Mutating a minibinder against an NTF2 family protein from Actinospicaceae

The chemical problem at this site is that greasy and charged groups sit side by side. The target, a nuclear transport factor 2 (NTF2) family protein, presents β-strands in which phenylalanines, leucines and valines alternate with arginines and glutamines, with acidic loops nearby. A binder has to cover the nonpolar parts without burying a charge that has no partner. All structures and binding outcomes here are computed, and none has been measured in an assay.

Target sequence: MEGTQTEATQTEAAEDAALERYLGVWAIADDAKRHDAVAALWSADGVEFVEGARFEGRARIADRVKEAHDAFVATGRYIVGWDNDLSVHGDVLRFTIHLAEPVAGDRPGEVAWAARVFLLLDEHGLVQQSYQLTVKPLPVS

Starting binder, 71 residues: MEEERRRFEEVLEEVLERVRRKSENGPSQILEISLGGREISFVIRPNSERNLEKLRAFLELIHEDFPELFQ

Backbone model:
Amino acid sequence: MEGTQTEATQTEAAEDAALERYLGVWAIADDAKRHDAVAALWSADGVEFVEGARFEGRARIADRVKEAHDAFVATGRYIVGWDNDLSVHGDVLRFTIHLAEPVAGDRPGEVAWAARVFLLLDEHGLVQQSYQLTVKPLPVS
Amino acid sequence: MEEERRRFEEVLEEVLERVRRKSENGPSQILEISLGGREISFVIRPNSERNLEKLRAFLELIHEDFPELFQ
């Protein structure tokens, strides 16, 4: 009975919740719902890093999420997905997020952009710091 | 390569030492590390074993996924 559950720094439920919330936040069109989702995911002093850009606090993170949503998702141009590659290392989650083209007829949706994501969780399961490091850049043309 | 691992170990040790020194006396700070011409930033939280383990895991995973940043 003892051992595995008492050794974890995070619960499996908290890990799954953070992953699900992060993957879903980019698709939210409603401003009020977006702010609620950001507050349920990032700690109050949370920071999102995208390459070298820094977005400190829930308000700035929500603005960044809105900008990405409006630019890539709201238009129907891309669908947010992930590579089913979650690995967990203590309080750190690593996985690959991507933007894929929608399926068109018999053409499969191609991944147009991808980034490695690192979520550094606090003791409450909220994201203290998150990182996106690009592994497949968007085509220029 | 041995040189690549040695460079990673040097970066890791320097970061962990900075965290131990800084977090004893102050609020959260931003630490920036230049890796292969690319700047990686992270927030240093108040010192605790859990925060140090988190940072170590993060840097080891970055090294695993982006070893070129440590050259």

In the starting model, the binder's second strand makes backbone hydrogen bonds to the target's Gln129 and Tyr131. Its second helix lies across the target's Val92, Phe118 and Leu120. Each design below is made from the current lead and compared with it, beginning with this sequence.

Design 1. In this model, K54Q appears to leave the binder better at binding the target. Lys54, on the binder's second helix, touches the target's Asp91 and Leu120 and hydrogen bonds to Gln128 and the Leu121 backbone. Glutamine gives up the Gln128 bond, keeps the rest, and adds a hydrogen bond to Asp91 and contact with Val92. The binder's Arg50 also gains bonds to the target backbone at Leu121 and Asp122, while its Phe58 loses touch with Leu120. A neutral amide may fit well where polar and nonpolar groups meet, though the gain could also come through Arg50. This becomes the current lead.

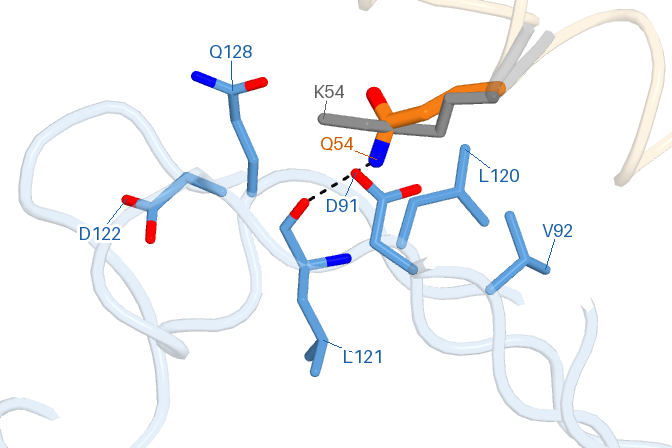
K54Q beside the target's Asp91, Val92, Leu120, Leu121 and Gln128, with the old side chain in gray, the new one in orange and target residues in blue. These views use one predicted model apiece and draw its polar contacts as dashes; the text follows the consensus of the predictions, so the two can differ.

Design 2. The short version for V43I: likely no change in binding. On the binder's second strand, either side chain rests against the target's Val47, Phe49 and Gln129, and the backbone bond to Gln129 persists. The extra carbon finds no new partner, and the binder's Ile30 loses contact with the target's Phe49. The lead keeps Val43.

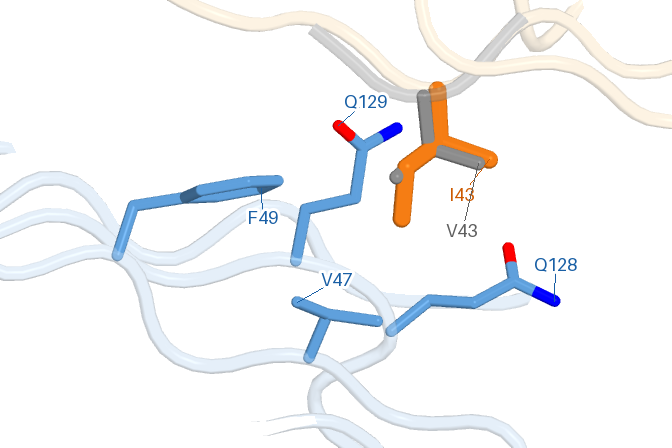
V43I with the target's Val47, Phe49, Gln128 and Gln129.

Design 3. The predicted interface for Q54R/L61H is far worse than that of the current lead. The binder's Arg54 reaches the target's Gln128 but lacks glutamine's hydrogen bond to Asp91, and the binder's Arg50 loses several contacts nearby. Further along the helix, His61 keeps leucine's contacts with the target's His89, Val92, Arg94 and Phe118, adding Ser87 and a hydrogen bond to His89. Burying a polar ring against Val92 and Phe118 may cost more than that bond repays, or two arginines a turn apart may crowd each other. The pair cannot be separated here, and both are dropped.

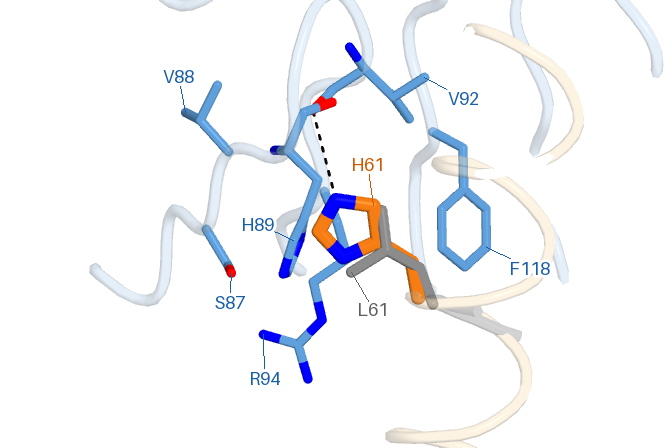
L61H among the target's Ser87, His89, Val92, Arg94 and Phe118.

Design 4. Variant N25E/L61F, modelled against the target, shows a gain in affinity. Position 25, on the binder's first helix, has no lasting contact with the target as either residue. Phe61 keeps all of leucine's partners and extends to the target's Ser87 and Val88. A broad nonpolar ring plausibly covers this stretch of sheet more fully, which makes L61F the likelier source, but neither mutation is tested alone. Both go into the current lead.

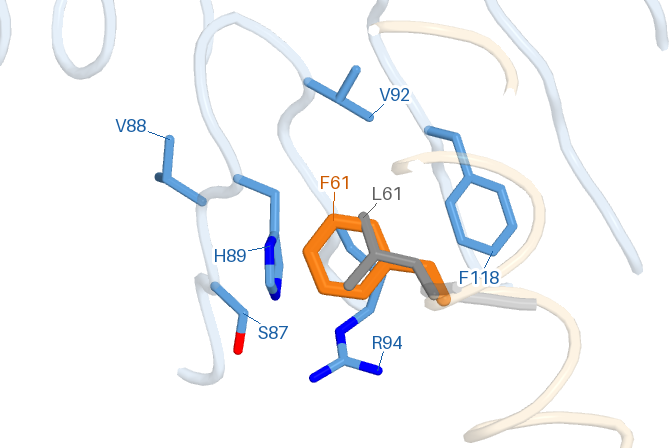
L61F with the target's Ser87, Val88, His89, Val92, Arg94 and Phe118.

Design 5. I30E/V43I appears to leave the binder worse at binding in this model. Ile30, on the binder's first strand, lies against the target's Phe49 and Arg54. Glutamate forms a salt bridge with that arginine but abandons Phe49, while Ile43 has the same partners as valine. Elsewhere, the binder's Arg50 loses the target's Glu123, and its Glu64 loses a salt bridge to Arg94. An exposed ion pair may be a poor trade for nonpolar contact, although V43I could share the blame. Neither is kept.

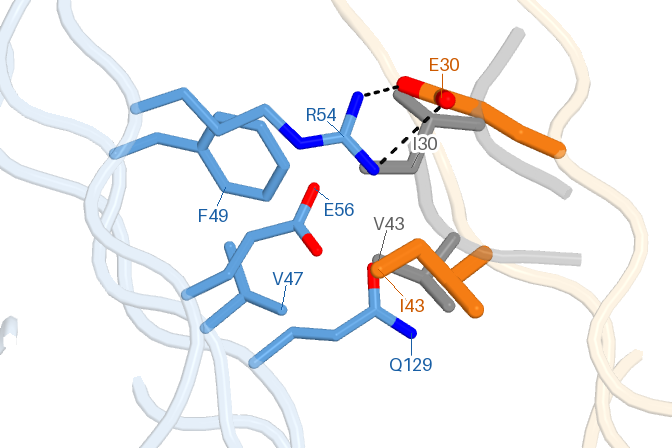
I30E and V43I near the target's Val47, Phe49, Arg54, Glu56 and Gln129.

Design 6. For Q54K, the short version is that binding likely stays the same. Restoring lysine recovers the bond to the target's Gln128 but sacrifices the Asp91 hydrogen bond and the Val92 contact, and the binder's Arg50 loses its bonds to the target backbone. This largely undoes the contact changes of design 1 without a clear penalty, so glutamine's advantage seems to depend on the surrounding sequence. Gln54 stays.

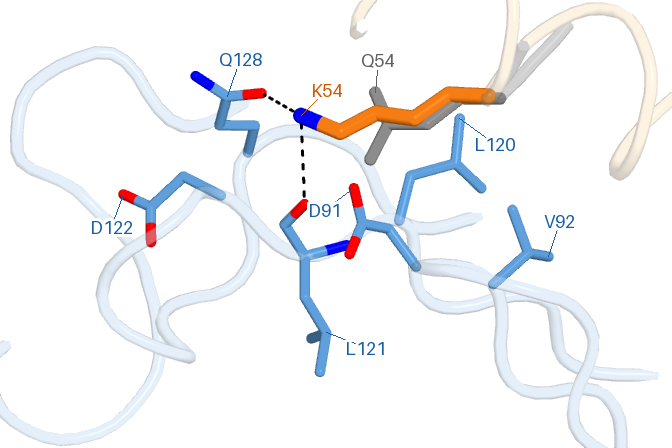
Q54K with the target's Asp91, Val92, Leu120, Leu121 and Gln128.

Design 7. The interface of Q54L/D65E is expected to be far worse than the current lead's. Leucine's side chain cannot hydrogen bond, and the binder's Leu54 touches only the target's Leu120. Near the end of the helix, Asp65 forms salt bridges with the target's Arg94 and Arg116, whereas Glu65 holds only Arg116. The strand pairing shifts too: the binder's Ser41 loses its backbone bond to the target's Tyr131, and its Val43 switches from Gln129 to Tyr131. Weakening polar anchors at both ends of the helix may let the whole binder slip. The lead is unchanged.

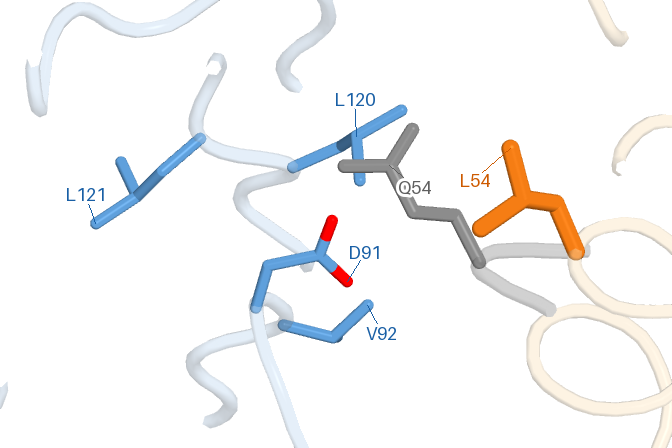
Q54L beside the target's Asp91, Val92, Leu120 and Leu121.

Design 8. Variant V43I/R50M comes out with a predicted loss in affinity. Arg50, early in the binder's second helix, forms a salt bridge with the target's Asp91 and hydrogen bonds to the backbone of Leu121 and Asp122. Methionine still touches Asp122 and Glu123 but makes none of those bonds. Ile43 keeps valine's contacts, and the binder's Ile30 again leaves the target's Phe49. Removing a positive charge from such acidic surroundings is the natural suspect, though it is not isolated. Both mutations are discarded.

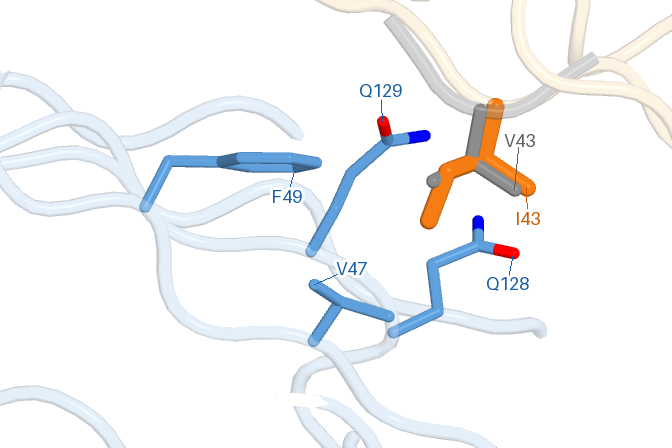
V43I against the target's Val47, Phe49, Gln128 and Gln129.

Design 9. In this model, F58L appears to make the binder no better or worse at binding. Leucine, in the middle of the binder's second helix, meets the target's Phe118 and Tyr131 just as phenylalanine does, although the binder's Glu64 loses its salt bridge to Arg94. Nonpolar contact seems to be enough here, without ring stacking. The lead retains Phe58.

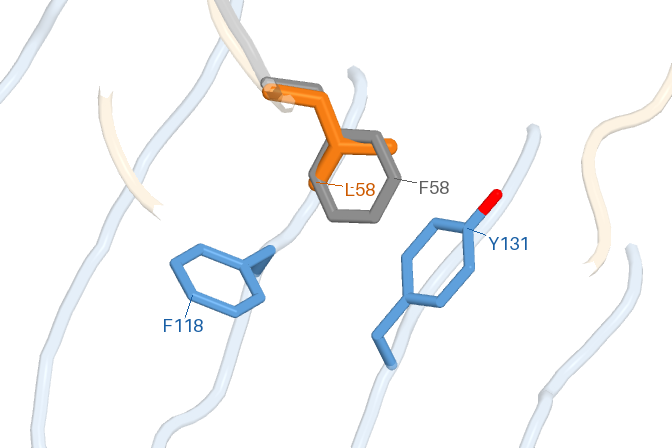
F58L with the target's Phe118 and Tyr131.

Design 10. The short version for I62D/F66L: likely much worse binding. The binder's Ile62 sits against the target's Phe118, while aspartate only grazes Phe118 and Leu133. Phe66, in the loop after the helix, spans the target's Arg116, Phe118, Leu133 and Val135, but leucine holds none of them consistently. The salt bridge from the binder's Glu64 to Arg94 also goes. Together the mutations uncover a hydrophobic patch and put a charge beside it, which probably explains the size of the drop. Neither is carried forward.

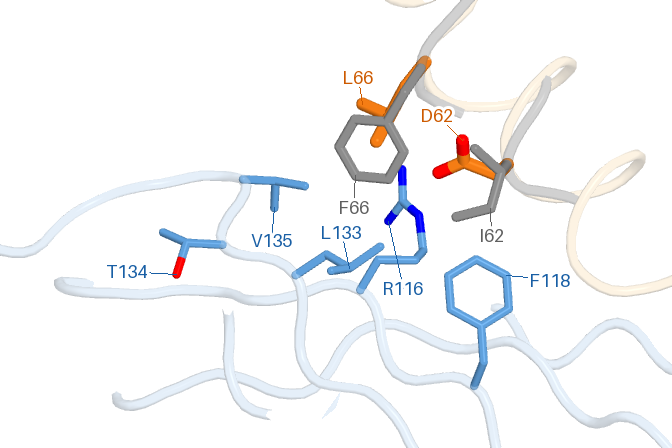
I62D and F66L near the target's Arg116, Phe118, Leu133 and Val135.

Design 11. With V43I/Q54K, the modelled interface is worse than that of the current lead. The binder's Ile43 keeps its side-chain contacts but now lacks the backbone bond to the target's Gln129, and Ile30 loses the target's Phe49. Lys54 behaves as in design 6, again at the expense of Arg50's bonds to the target backbone. Each mutation looks neutral alone, V43I on an earlier lead, so small disturbances of the strand and helix may be adding up. The lead stands.

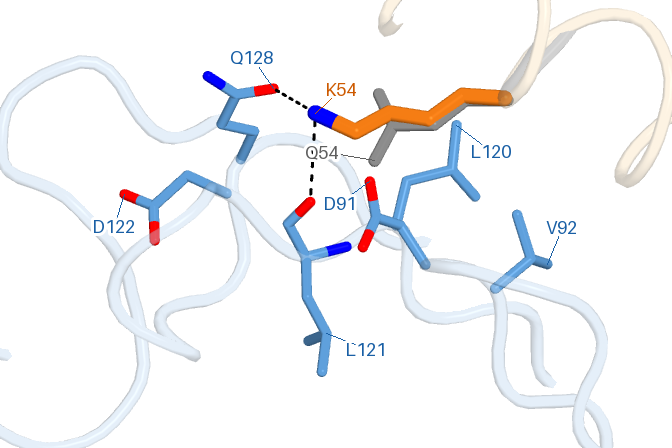
Q54K among the target's Asp91, Val92, Leu120, Leu121 and Gln128.

Design 12. Variant E53R, modelled against the target, shows no change in affinity. Glu53 on the binder's second helix makes no sustained contact, and arginine only brushes the target's Asp91. Reversing the charge near an acidic loop sounds attractive, but no salt bridge forms, perhaps because the binder's Arg50 and Gln54 already engage Asp91. Glu53 remains.

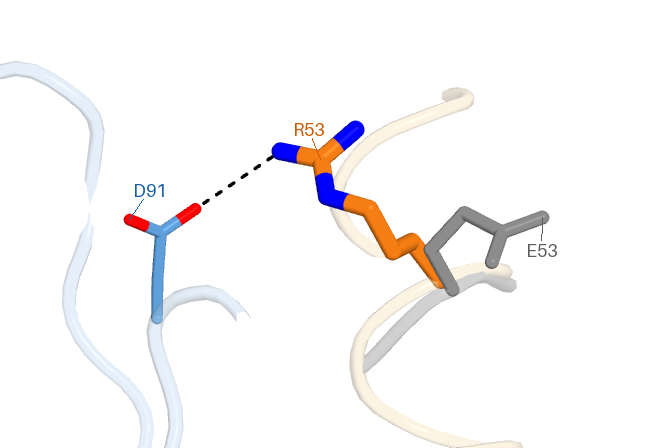
E53R near the target's Asp91.

Design 13. I40S/F58W appears, in this model, to weaken binding. Ile40, on the binder's second strand, has only marginal contact with the target's Tyr131, and serine loses even that. Trp58 meets the same Phe118 and Tyr131 as phenylalanine. The contacts say little about the loss: the indole may be too bulky, or serine may support the strand less well than a β-branched residue. Both are dropped.

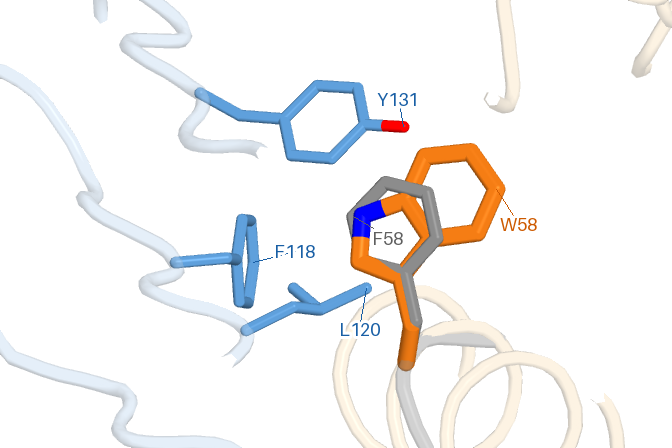
F58W with the target's Phe118, Leu120 and Tyr131.

Design 14. In short, D65E likely means worse binding. This time the binder's Glu65 keeps salt bridges to both the target's Arg94 and Arg116, but its neighbour Phe66 loses contact with Arg116. The charge is the same, so the extra methylene may be disturbing the local geometry. This suggests that D65E contributes to the loss in design 7, though it would not account for all of it. Asp65 stays.

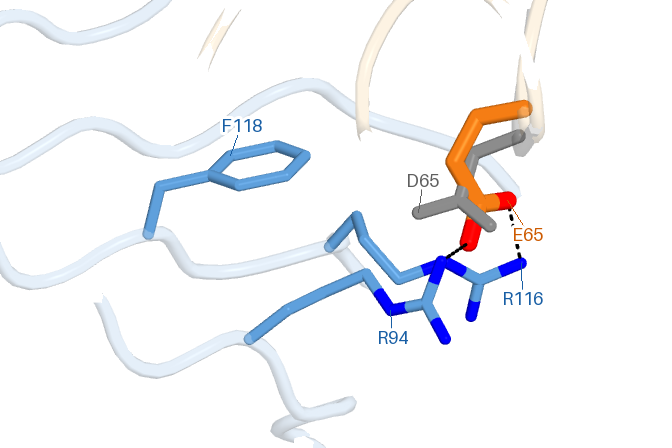
D65E beside the target's Arg94, Arg116 and Phe118.

Design 15. The interface for F58Y is predicted to be worse than the current lead's. The binder's Tyr58 still contacts the target's Phe118 and Tyr131, so no lost partner explains the result. Its hydroxyl gains no hydrogen bond to the target and may be costly to bury or accommodate. That would fit leucine being tolerated here. Phe58 is kept.

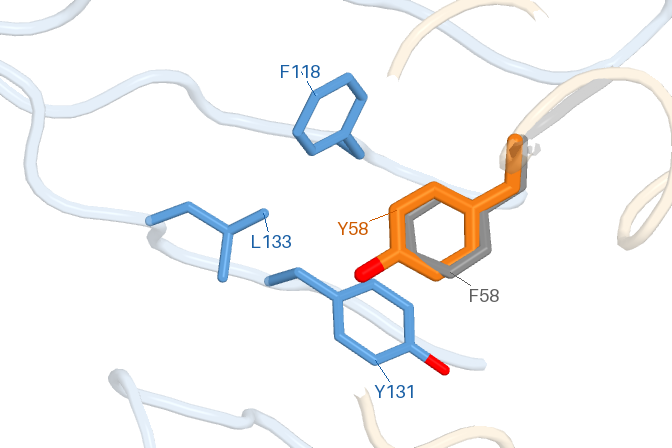
F58Y with the target's Phe118, Tyr131 and Leu133.

Design 16. Variant F42L gives no predicted change in affinity. Phe42, on the binder's second strand, leans on the target's Gln129, while leucine makes only glancing contact with Gln129 and Tyr131. The binder's Phe58 regains the target's Leu120, which may offset the loss, or the ring at 42 may simply contribute little. The mutation is not adopted.

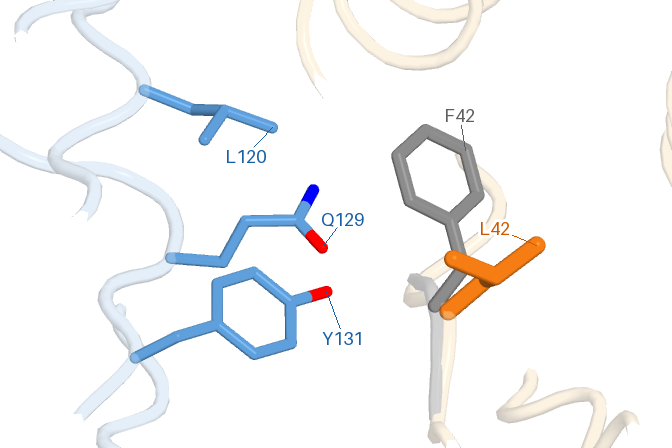
F42L near the target's Leu120, Gln129 and Tyr131.

The best design overall is design 4, carrying N25E/K54Q/L61F. It is predicted to bind far better than the starting binder, and its interface is modelled with confidence.

Final sequence: MEEERRRFEEVLEEVLERVRRKSEEGPSQILEISLGGREISFVIRPNSERNLEQLRAFLEFIHEDFPELFQ

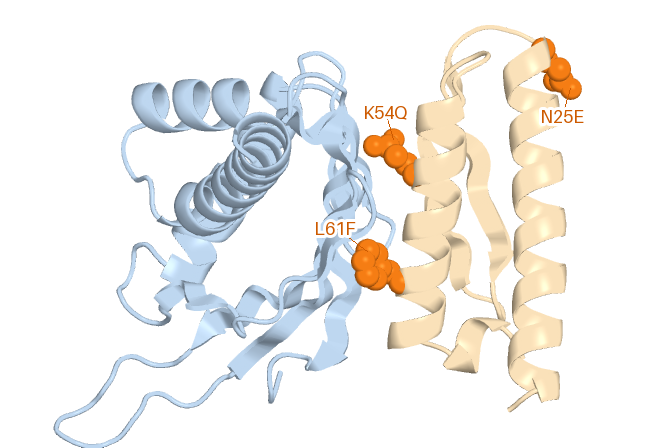
The final complex, with the target in pale blue, the binder in pale orange and the side chains that differ from the start as orange spheres.

For this target, the predictions favor a nonpolar helix face with polar anchors at both ends. In the middle, that means phenylalanine or leucine at binder position 58, Phe61 across the target's His89, Val92 and Arg94, and Ile62 and Phe66 covering the target's Phe118. At one end, the binder's Arg50 and a hydrogen-bonding residue at 54, glutamine or in some contexts lysine, engage the target's Asp91 and Leu121 backbone. At the other, the binder's short Asp65 pairs with the target's Arg94 and Arg116. Alongside the helix, the binder's Ser41 and Val43 supply backbone hydrogen bonds, with Val43 and Ile30 covering the target's Phe49. Binder positions 42 and 53 tolerate the substitutions tried.

The predictions argue most directly against tyrosine at 58 and glutamate at 65. With less certainty, since these mutations come in pairs, they also disfavor polar residues at 30, 61 or 62, nonpolar ones at 50 or 54, arginine at 54, tryptophan at 58, serine at 40 and a smaller side chain at 66. Isoleucine at 43 brings no predicted benefit, and even mutations that look harmless alone need checking together.